Fitting a Minibinder to a VOC Family Protein

One aspartate stands out on the surface of our target, a VOC family protein. It sits in a loop rich in charged residues and glycines, where a leucine, a lysine and an arginine of the starting 75-residue minibinder converge on it. All structures and binding effects here come from calculation, and none has been measured in a laboratory.

Target sequence: MTARAIALAPARDCGQGARVTTEPSIHPAPATPAPTTPAPTTPALRWQCVCFDSTDPRRIGSFWEQALGWRRTYDTDDEVVLEPPEGSREDGVSPDILFLRVPEQKSTKNRLHIDLRPTDQGAEVARLETLGAVRADVGQGDDQTWVVLADPDGNEFCVLRAFTDDELADG

Starting binder sequence: PPYMKKQKEYLELQVTFEYEGKTYTADIIITLQDGKVILIKPMIYDENGNLVLIISFRFDEDGNVTIYIEIIKPR

Predicted starting complex, target first:
Amino acid sequence: MTARAIALAPARDCGQGARVTTEPSIHPAPATPAPTTPAPTTPALRWQCVCFDSTDPRRIGSFWEQALGWRRTYDTDDEVVLEPPEGSREDGVSPDILFLRVPEQKSTKNRLHIDLRPTDQGAEVARLETLGAVRADVGQGDDQTWVVLADPDGNEFCVLRAFTDDELADG
Amino acid sequence: PPYMKKQKEYLELQVTFEYEGKTYTADIIITLQDGKVILIKPMIYDENGNLVLIISFRFDEDGNVTIYIEIIKPR
Repeated sequence: MTARAIALAPARDCGQGARVTTEPSIHPAPATPAPTTPAPTTPALRWQCVCFDSTDPRRIGSFWEQALGWRRTYDTDDEVVLEPPEGSREDGVSPDILFLRVPEQKSTKNRLHIDLRPTDQGAEVARLETLGAVRADVGQGDDQTWVVLADPDGNEFCVLRAFTDDELADG
Repeated sequence: PPYMKKQKEYLELQVTFEYEGKTYTADIIITLQDGKVILIKPMIYDENGNLVLIISFRFDEDGNVTIYIEIIKPR
């Protein structure tokens, strides 16, 4: 067995995990039994994948692979799978992205889209346009802080404004 | 739609521990593919619920492990 340590992670602001568990180890004992309230039902679903239909999974998969820097872990004419980078916060947490072959082209605006948070909005929009994204108008108007793009299959998505340094420091 | 890639399975565990008089919670994600563990990922939170440490143990097909460590600085 060979172990490798890649111990270089930039410091990140902490805010986003605050809800997970905050239970103290030591509590005062309860004075009386609680009323009979049913335990909350924990959902039995896990968000496994986000699936996109495409006439050309390899072509659209290449766009998103380069756009997100994700790993292509399955690669056929009928199916391409992208998974988060190894060692990223998303690895093991975020759903995989799948592109699945269908014969039909997109014909209307999607009713679901993804939002992407960049470190520099202008730079990332320009980079995505170089990869094949195009500006899209879905009625959002001119005064918005986000930019609407379409991928090479015409799927709309948003590139949000970058967080400020103060927002990253506060979490 | 055909879904050719074998699906990953996930197990989640939570452990509470003390270090230097403070209580921490580790949320641990274990990812399996084809019945084999491919990732063990402890995410460690302090008493206030802030994420302070992420460790990922990623296993290849030969059983070799790559370890990723991210220390989160509080502000």

That aspartate is target Asp91. The binder's strands face its loop, while the binder's N-terminal loop lies across target strand residues Tyr74, Glu79, Val81 and Leu98. Every edit is made in the binder, and each design is compared with the parent sequence, the best one so far.

Problem. What do Lys5→Tyr and Thr25→Val do to the starting binder?

Solution. Predicted binding is essentially unchanged, so the parent sequence stays. Lys5, in the N-terminal loop, forms a salt bridge with target Glu83 and a hydrogen bond with target Thr73. In a shifted pose, tyrosine instead reaches target Leu98 and Asp96, perhaps an even trade. Neither residue at 25 keeps a steady contact.

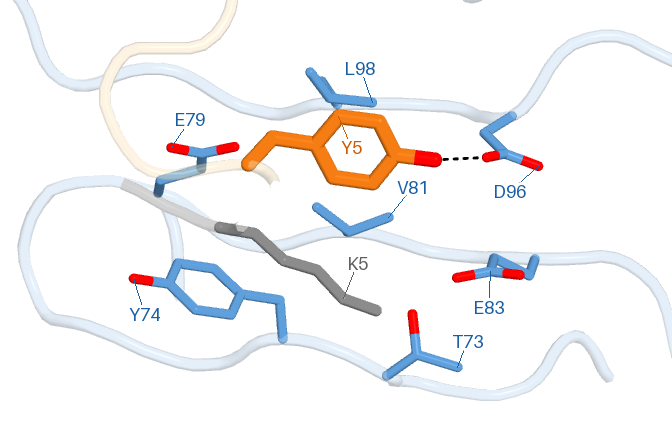
Lys5→Tyr near target Glu83, Asp96 and Leu98, with the old side chain gray, the new one orange and target residues blue. In every panel, a dashed line is a polar contact in that particular model; some don't hold up in repeat predictions, and the text doesn't count them.

Problem. How about Lys5→Ala with Gly63→Asp?

Solution. The calculation neither favors nor disfavors the pair. Alanine gives up the lysine's contacts, and Asp63 makes no lasting ones. The pose moves, bringing binder Tyr3 against target Glu79 and binder Lys41 against target Val93, which may compensate. Lys5 looks dispensable in this setting.

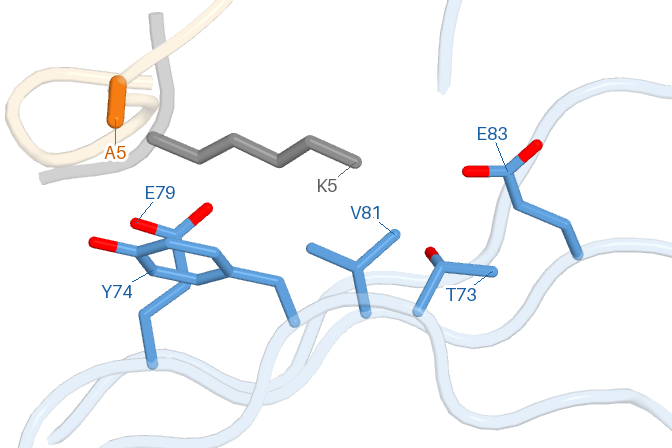
Lys5→Ala near target Thr73, Tyr74 and Glu83.

Problem. What follows from Arg58→Thr and Lys73→Tyr?

Solution. The complex is predicted to be greatly destabilized, with no reliable pose. From strand 4, Arg58 lies against target Glu86 and pairs with target Asp91, despite the like charge of target Arg71 nearby. Threonine is probably too short for this job. Binder Lys73 has no steady contact to lose, though its edit could still contribute.

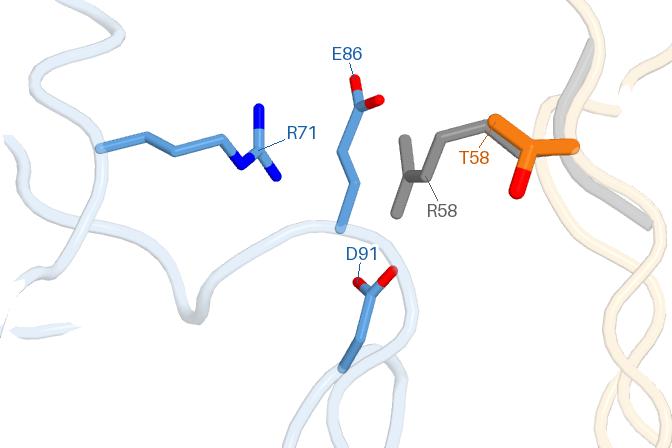
Arg58→Thr, laid onto the parent's pose, with target Arg71, Glu86 and Asp91.

Problem. What if Arg58→Ile is joined by Tyr68→Trp?

Solution. The calculation strongly disfavors this design and cannot place it with confidence. Isoleucine offers target Asp91 no polar partner. Tyr68, on strand 5, rests on target Glu86 and Gly87 and hydrogen-bonds to that glutamate, and tryptophan is bulkier and lacks its hydroxyl. Either change could be responsible.

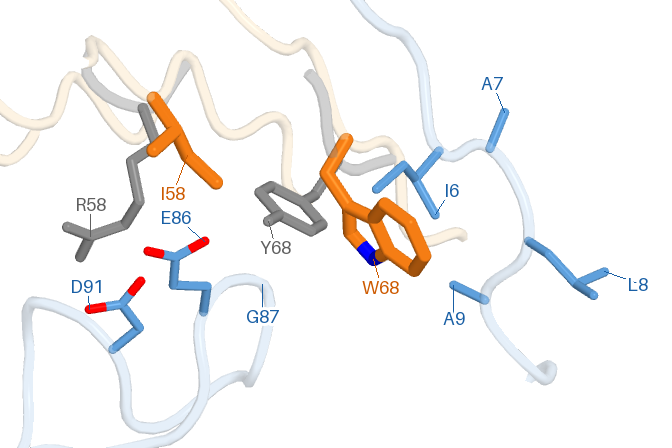
Arg58→Ile and Tyr68→Trp, laid onto the parent's pose, with target Glu86, Gly87 and Asp91.

Problem. How does the binder respond to Met4→Gly and Arg58→Tyr?

Solution. The modelled interaction gets stronger, and this becomes the parent sequence. In an adjusted pose, Tyr58 lies on target Glu86, Gly87 and Asp91, hydrogen-bonding to Asp91 and the Gly87 backbone. It plausibly satisfies the loop without putting positive charge beside target Arg71. Gly4 loses methionine's contact with target Tyr74 but keeps the backbone hydrogen bond to target Glu79. The two edits share the credit.

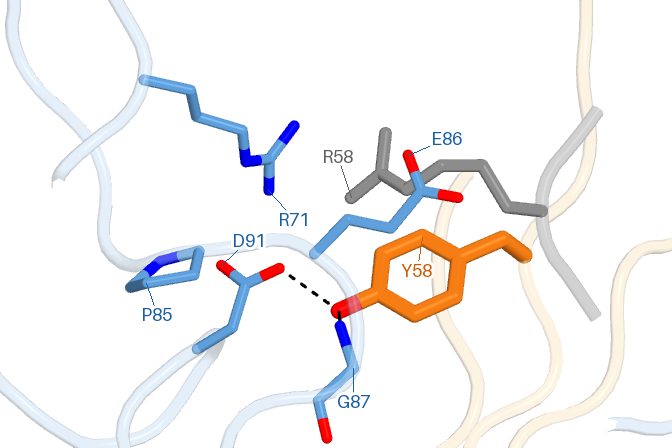
Arg58→Tyr with target Arg71, Glu86, Gly87 and Asp91.

Problem. What comes of Glu12→Lys and Tyr68→Lys?

Solution. Binding is predicted to weaken sharply, and no dependable pose emerges. Glu12, on strand 1, pairs with target Arg46, which a lysine would likely repel. Tyr68 now also touches target Ile6 and Leu8, and a flexible chain is probably a poor substitute for its ring.

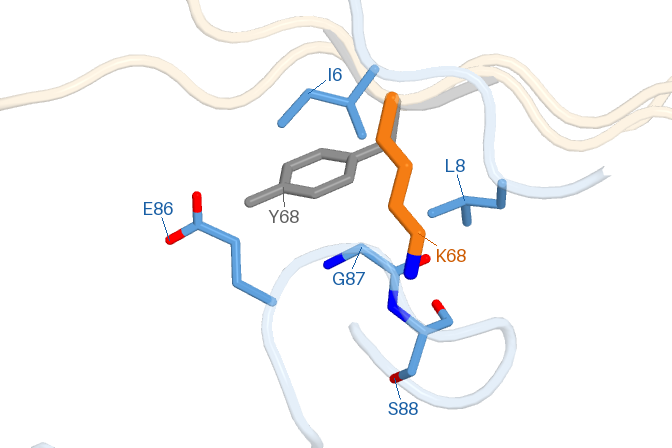
Tyr68→Lys, laid onto the parent's pose, with target Ile6, Leu8 and Glu86.

Problem. What is the effect of Tyr10→Phe with Glu70→Lys?

Solution. The modelled interaction gets weaker. On strand 1, Phe10 keeps tyrosine's contacts with target Arg46 and Gln48 but loses target Gly92. On strand 5, Glu70's salt bridge to target Arg89 disappears, and the lysine merely grazes target Gly87. The charge reversal is a plausible cause, though the missing hydroxyl may matter too.

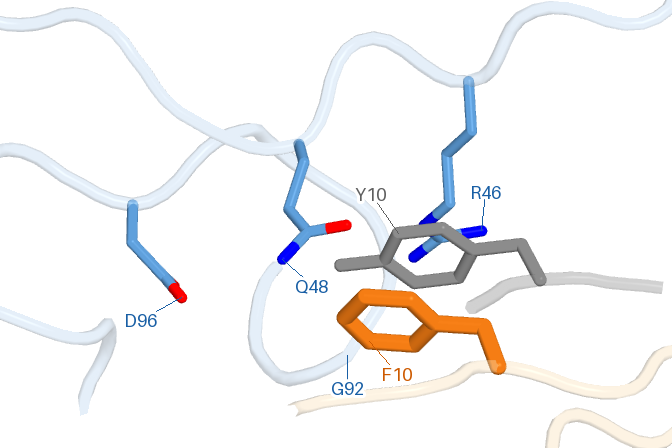
Tyr10→Phe with target Arg46, Gln48 and Gly92.

Problem. Where do Leu39→Asp and Gly63→Arg lead?

Solution. They are heavily disfavored by the calculation, which settles on no trustworthy pose. Leu39, on strand 3, only brushes target Asp91 and Gly92, and Gly63 hardly meets target Met1. Such light contacts explain little, although an aspartate beside target Asp91 could be repelled.

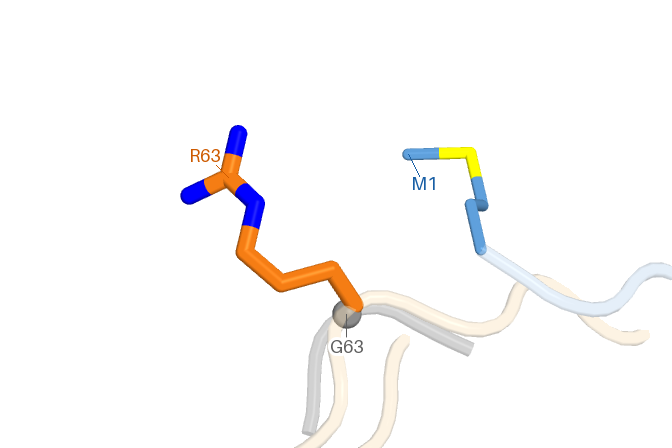
Gly63→Arg, laid onto the parent's pose, with target Met1.

Problem. What happens with Tyr68→Asp and Arg75→Ser?

Solution. The pair is predicted to destabilize the complex severely, leaving its arrangement uncertain. Aspartate removes the ring and would put negative charge near target Glu86. At the binder's C-terminus, serine may be too short to keep Arg75's hydrogen bond to the backbone of target Ala169.

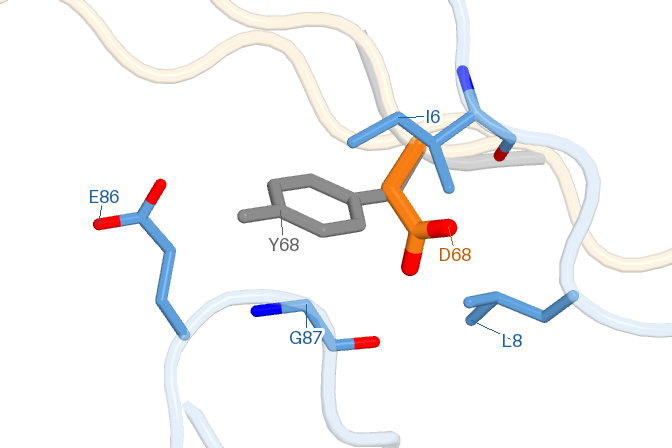
Tyr68→Asp, laid onto the parent's pose, with target Glu86 and Gly87.

Problem. How do Tyr58→Leu and Thr66→Leu fare?

Solution. Predicted binding is far weaker, without a credible pose. Leu58 cannot supply the tyrosine's hydrogen bonds. Together with threonine and isoleucine, it suggests that this position needs both reach and a polar tip. Thr66, which rests on target Arg4, changes too, so the cause is not isolated.

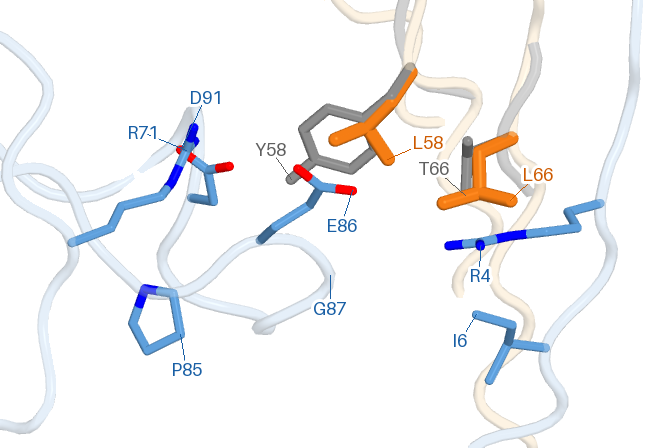
Tyr58→Leu and Thr66→Leu, laid onto the parent's pose, with target Arg4, Gly87 and Asp91.

Problem. What do Thr16→Ile and Lys41→Ile bring?

Solution. The calculation disfavors them by a wide margin and yields no firm pose. From strand 3, Lys41 hydrogen-bonds to the backbone of target Ser88 and Asp91 while lying along target Arg89 and Val93. An isoleucine side chain cannot donate such bonds. Thr16 scarcely contacts target Thr22, making position 41 the likelier cause.

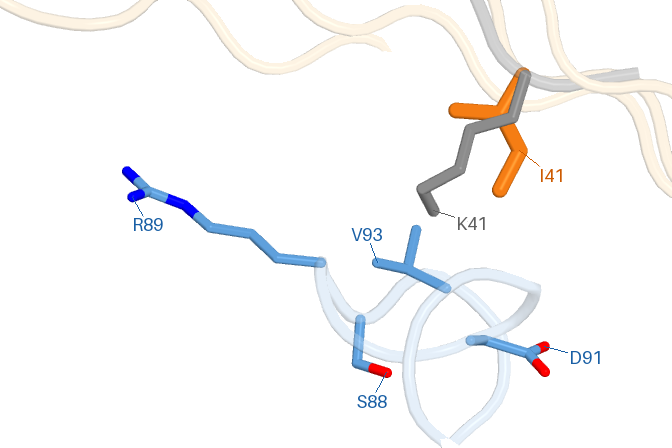
Lys41→Ile, laid onto the parent's pose, with target Ser88, Arg89, Asp91 and Val93.

Problem. What results from Tyr3→Met and Thr66→Glu?

Solution. These edits are predicted to weaken binding. Tyr3, in the N-terminal loop, covers target Gln48, Val81 and Leu98 and hydrogen-bonds to target Asp96. After the pose shifts, Met3 keeps only the backbone bond to target Glu79. Glu66 leaves target Arg4 and sits near the like-charged target Glu86. Both changes may cost something.

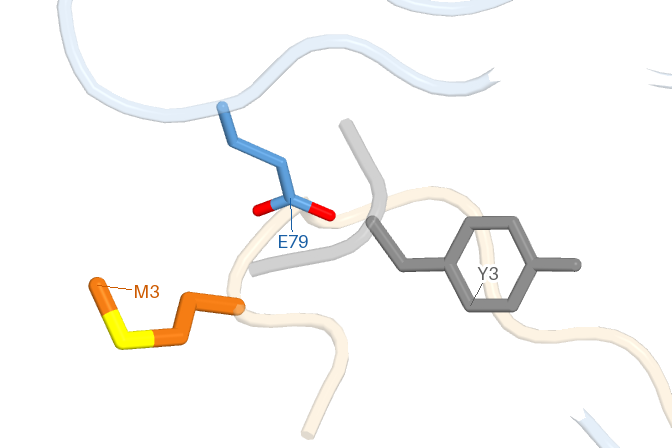
Tyr3→Met with target Glu79, the old binder laid onto the new pose.

Problem. How does Tyr10→Glu combine with Glu20→Asp?

Solution. The modelled interaction gets much weaker. Glu10 gains a salt bridge to target Arg46 but loses the ring's contacts with target Gln48 and Gly92. The binder moves, and its Lys8 parts from target Asp96. Position 20 has no steady contact either way, so the new charge pair apparently cannot replace the ring.

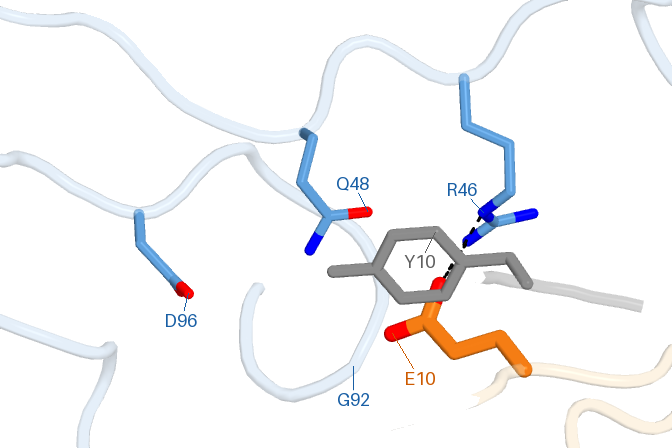
Tyr10→Glu with target Arg46, Gln48 and Gly92.

Problem. What about Phe17→Ile and Tyr68→Leu?

Solution. A large destabilization of the complex is predicted. Leu68 still touches target Glu86 and Gly87, but loses the hydrogen bond as well as target Ile6 and Leu8. In the shifted pose, binder Tyr58 and Glu70 also lose some packing. Position 17 only skims the target, which points toward Tyr68, although Phe17 could support the binder's own fold.

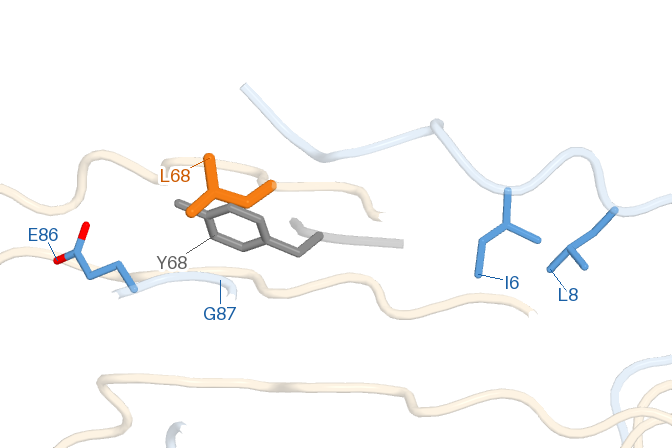
Tyr68→Leu with target Ile6, Leu8, Glu86 and Gly87.

Problem. What do Lys8→Pro and Leu39→Ser change?

Solution. Binding is expected to weaken drastically, and the pose is left unresolved. Lys8 bridges target Glu83 and Asp96, and its backbone hydrogen-bonds to target Gln48. Proline has neither the charge nor a backbone NH, and it restricts the loop. Serine also strips hydrophobic bulk from position 39.

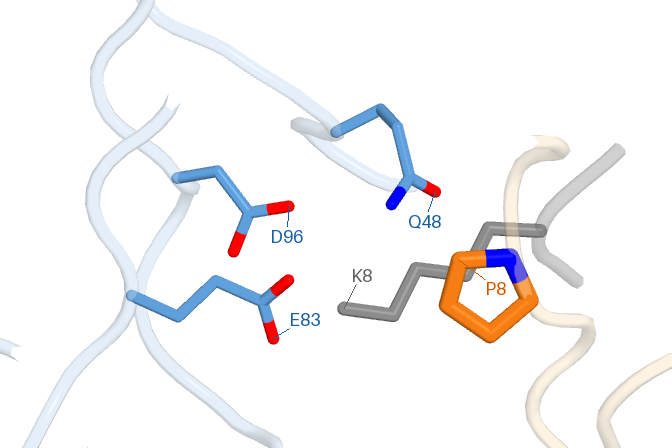
Lys8→Pro with target Gln48, Glu83 and Asp96.

Problem. How do Tyr3→Arg and Gln7→Pro affect the complex?

Solution. They are predicted to stabilize it, and this design becomes the parent sequence. Arg3 keeps the backbone bond to target Glu79 and trades the tyrosine's other contacts for packing on target Leu100 and a hydrogen bond to the backbone of target Arg101. Unlike methionine, it finds replacement partners. Position 7 has no steady contact before or after, but proline may stiffen the loop, so neither edit alone earns the credit.

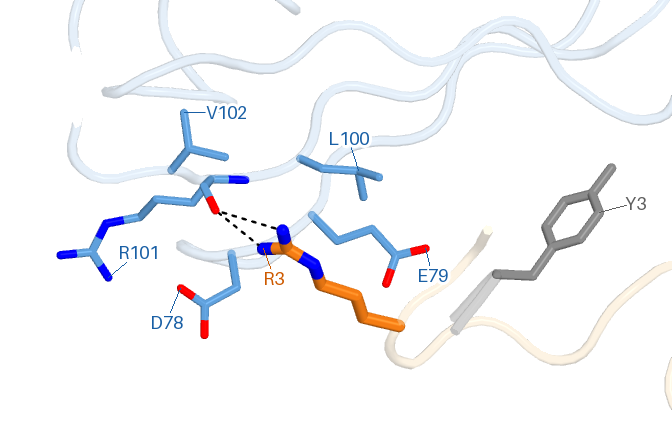
Tyr3→Arg with target Glu79, Leu100 and Arg101, the old binder laid onto the new pose.

Problem. What is the outcome of Tyr10→Lys with Leu39→Phe?

Solution. The calculation strongly disfavors them and finds no convincing pose. Lysine would replace the ring lying on target Arg46 with a like charge. Phenylalanine may crowd target Asp91, where Leu39 rests, or disturb the binder itself.

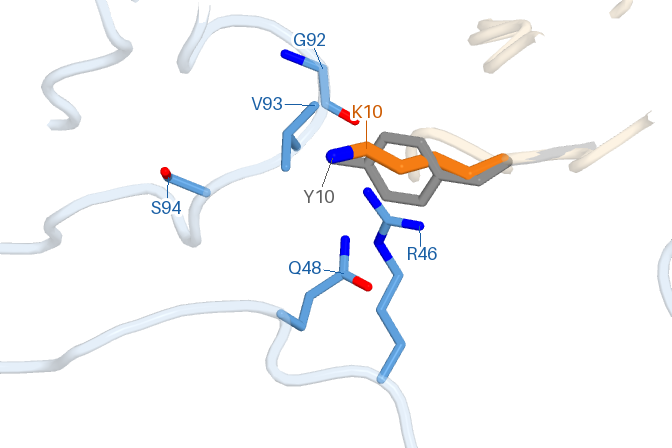
Tyr10→Lys, laid onto the parent's pose, with target Arg46 and Gly92.

Problem. What does Lys5→Tyr do alongside Glu12→Asp?

Solution. The modelled interaction gets weaker. Tyr5 gives up target Glu83 and spreads over target Gln48, Val81, Asp96 and Leu98, while binder Arg3 loses its bond to target Arg101 as the pose moves. The shorter Asp12 hardly reaches target Arg46, and that salt bridge is lost. Tyr5 was tolerated earlier, which casts suspicion on Asp12, but the parent sequence was different then.

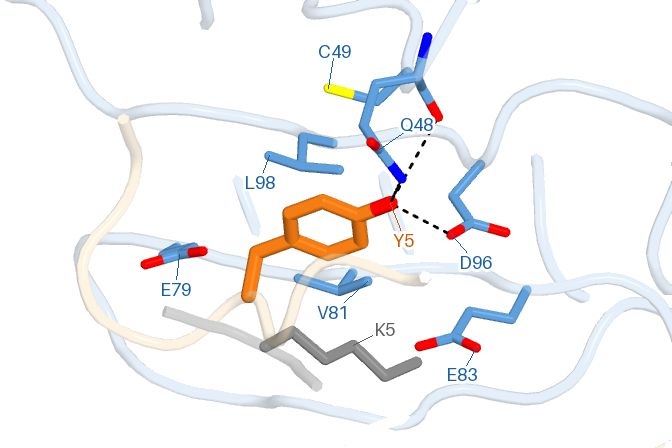
Lys5→Tyr with target Gln48, Glu83, Asp96 and Leu98.

The best design carries Tyr3→Arg, Met4→Gly, Gln7→Pro and Arg58→Tyr. The calculation favors it over the start and models its interface with confidence.

Final binder sequence: PPRGKKPKEYLELQVTFEYEGKTYTADIIITLQDGKVILIKPMIYDENGNLVLIISFYFDEDGNVTIYIEIIKPR

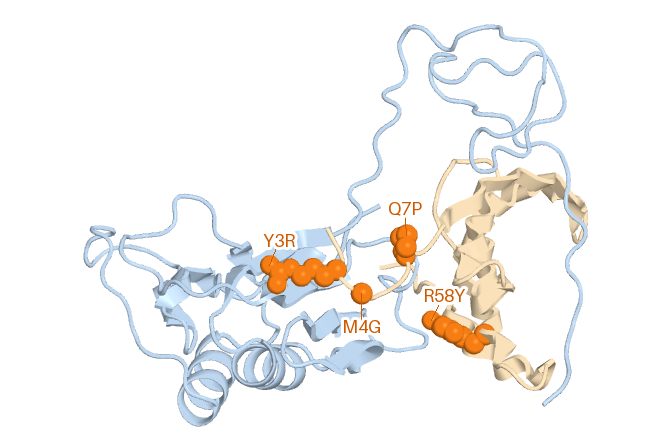
The final complex, with the target pale blue, the binder pale orange and side chains that differ from the start as orange spheres.

Because the edits come in pairs, what this target wants at any one position is an inference. Against the target loop from Glu86 to Val93, the predictions favor long side chains with hydrogen-bonding tips: binder Tyr58, Tyr68 and Lys41, with Leu39 alongside. They favor binder Glu70 opposite target Arg89, and binder Tyr10 and the full reach of Glu12 at target Arg46. In the binder's N-terminal loop, they favor Arg3 and Gly4 bonded through their backbones to target Glu79, Pro7 nearby, and Lys8 between target Glu83 and Asp96. Binder position 5 appears more forgiving.

The predictions argue against aliphatic side chains at binder positions 41, 58 and 68, against charged replacements for Tyr10 or Tyr68, against proline at 8, and against reversing the charge at 12 or 70. A new salt bridge or added packing is not enough in these models when it displaces contacts that hold the pose.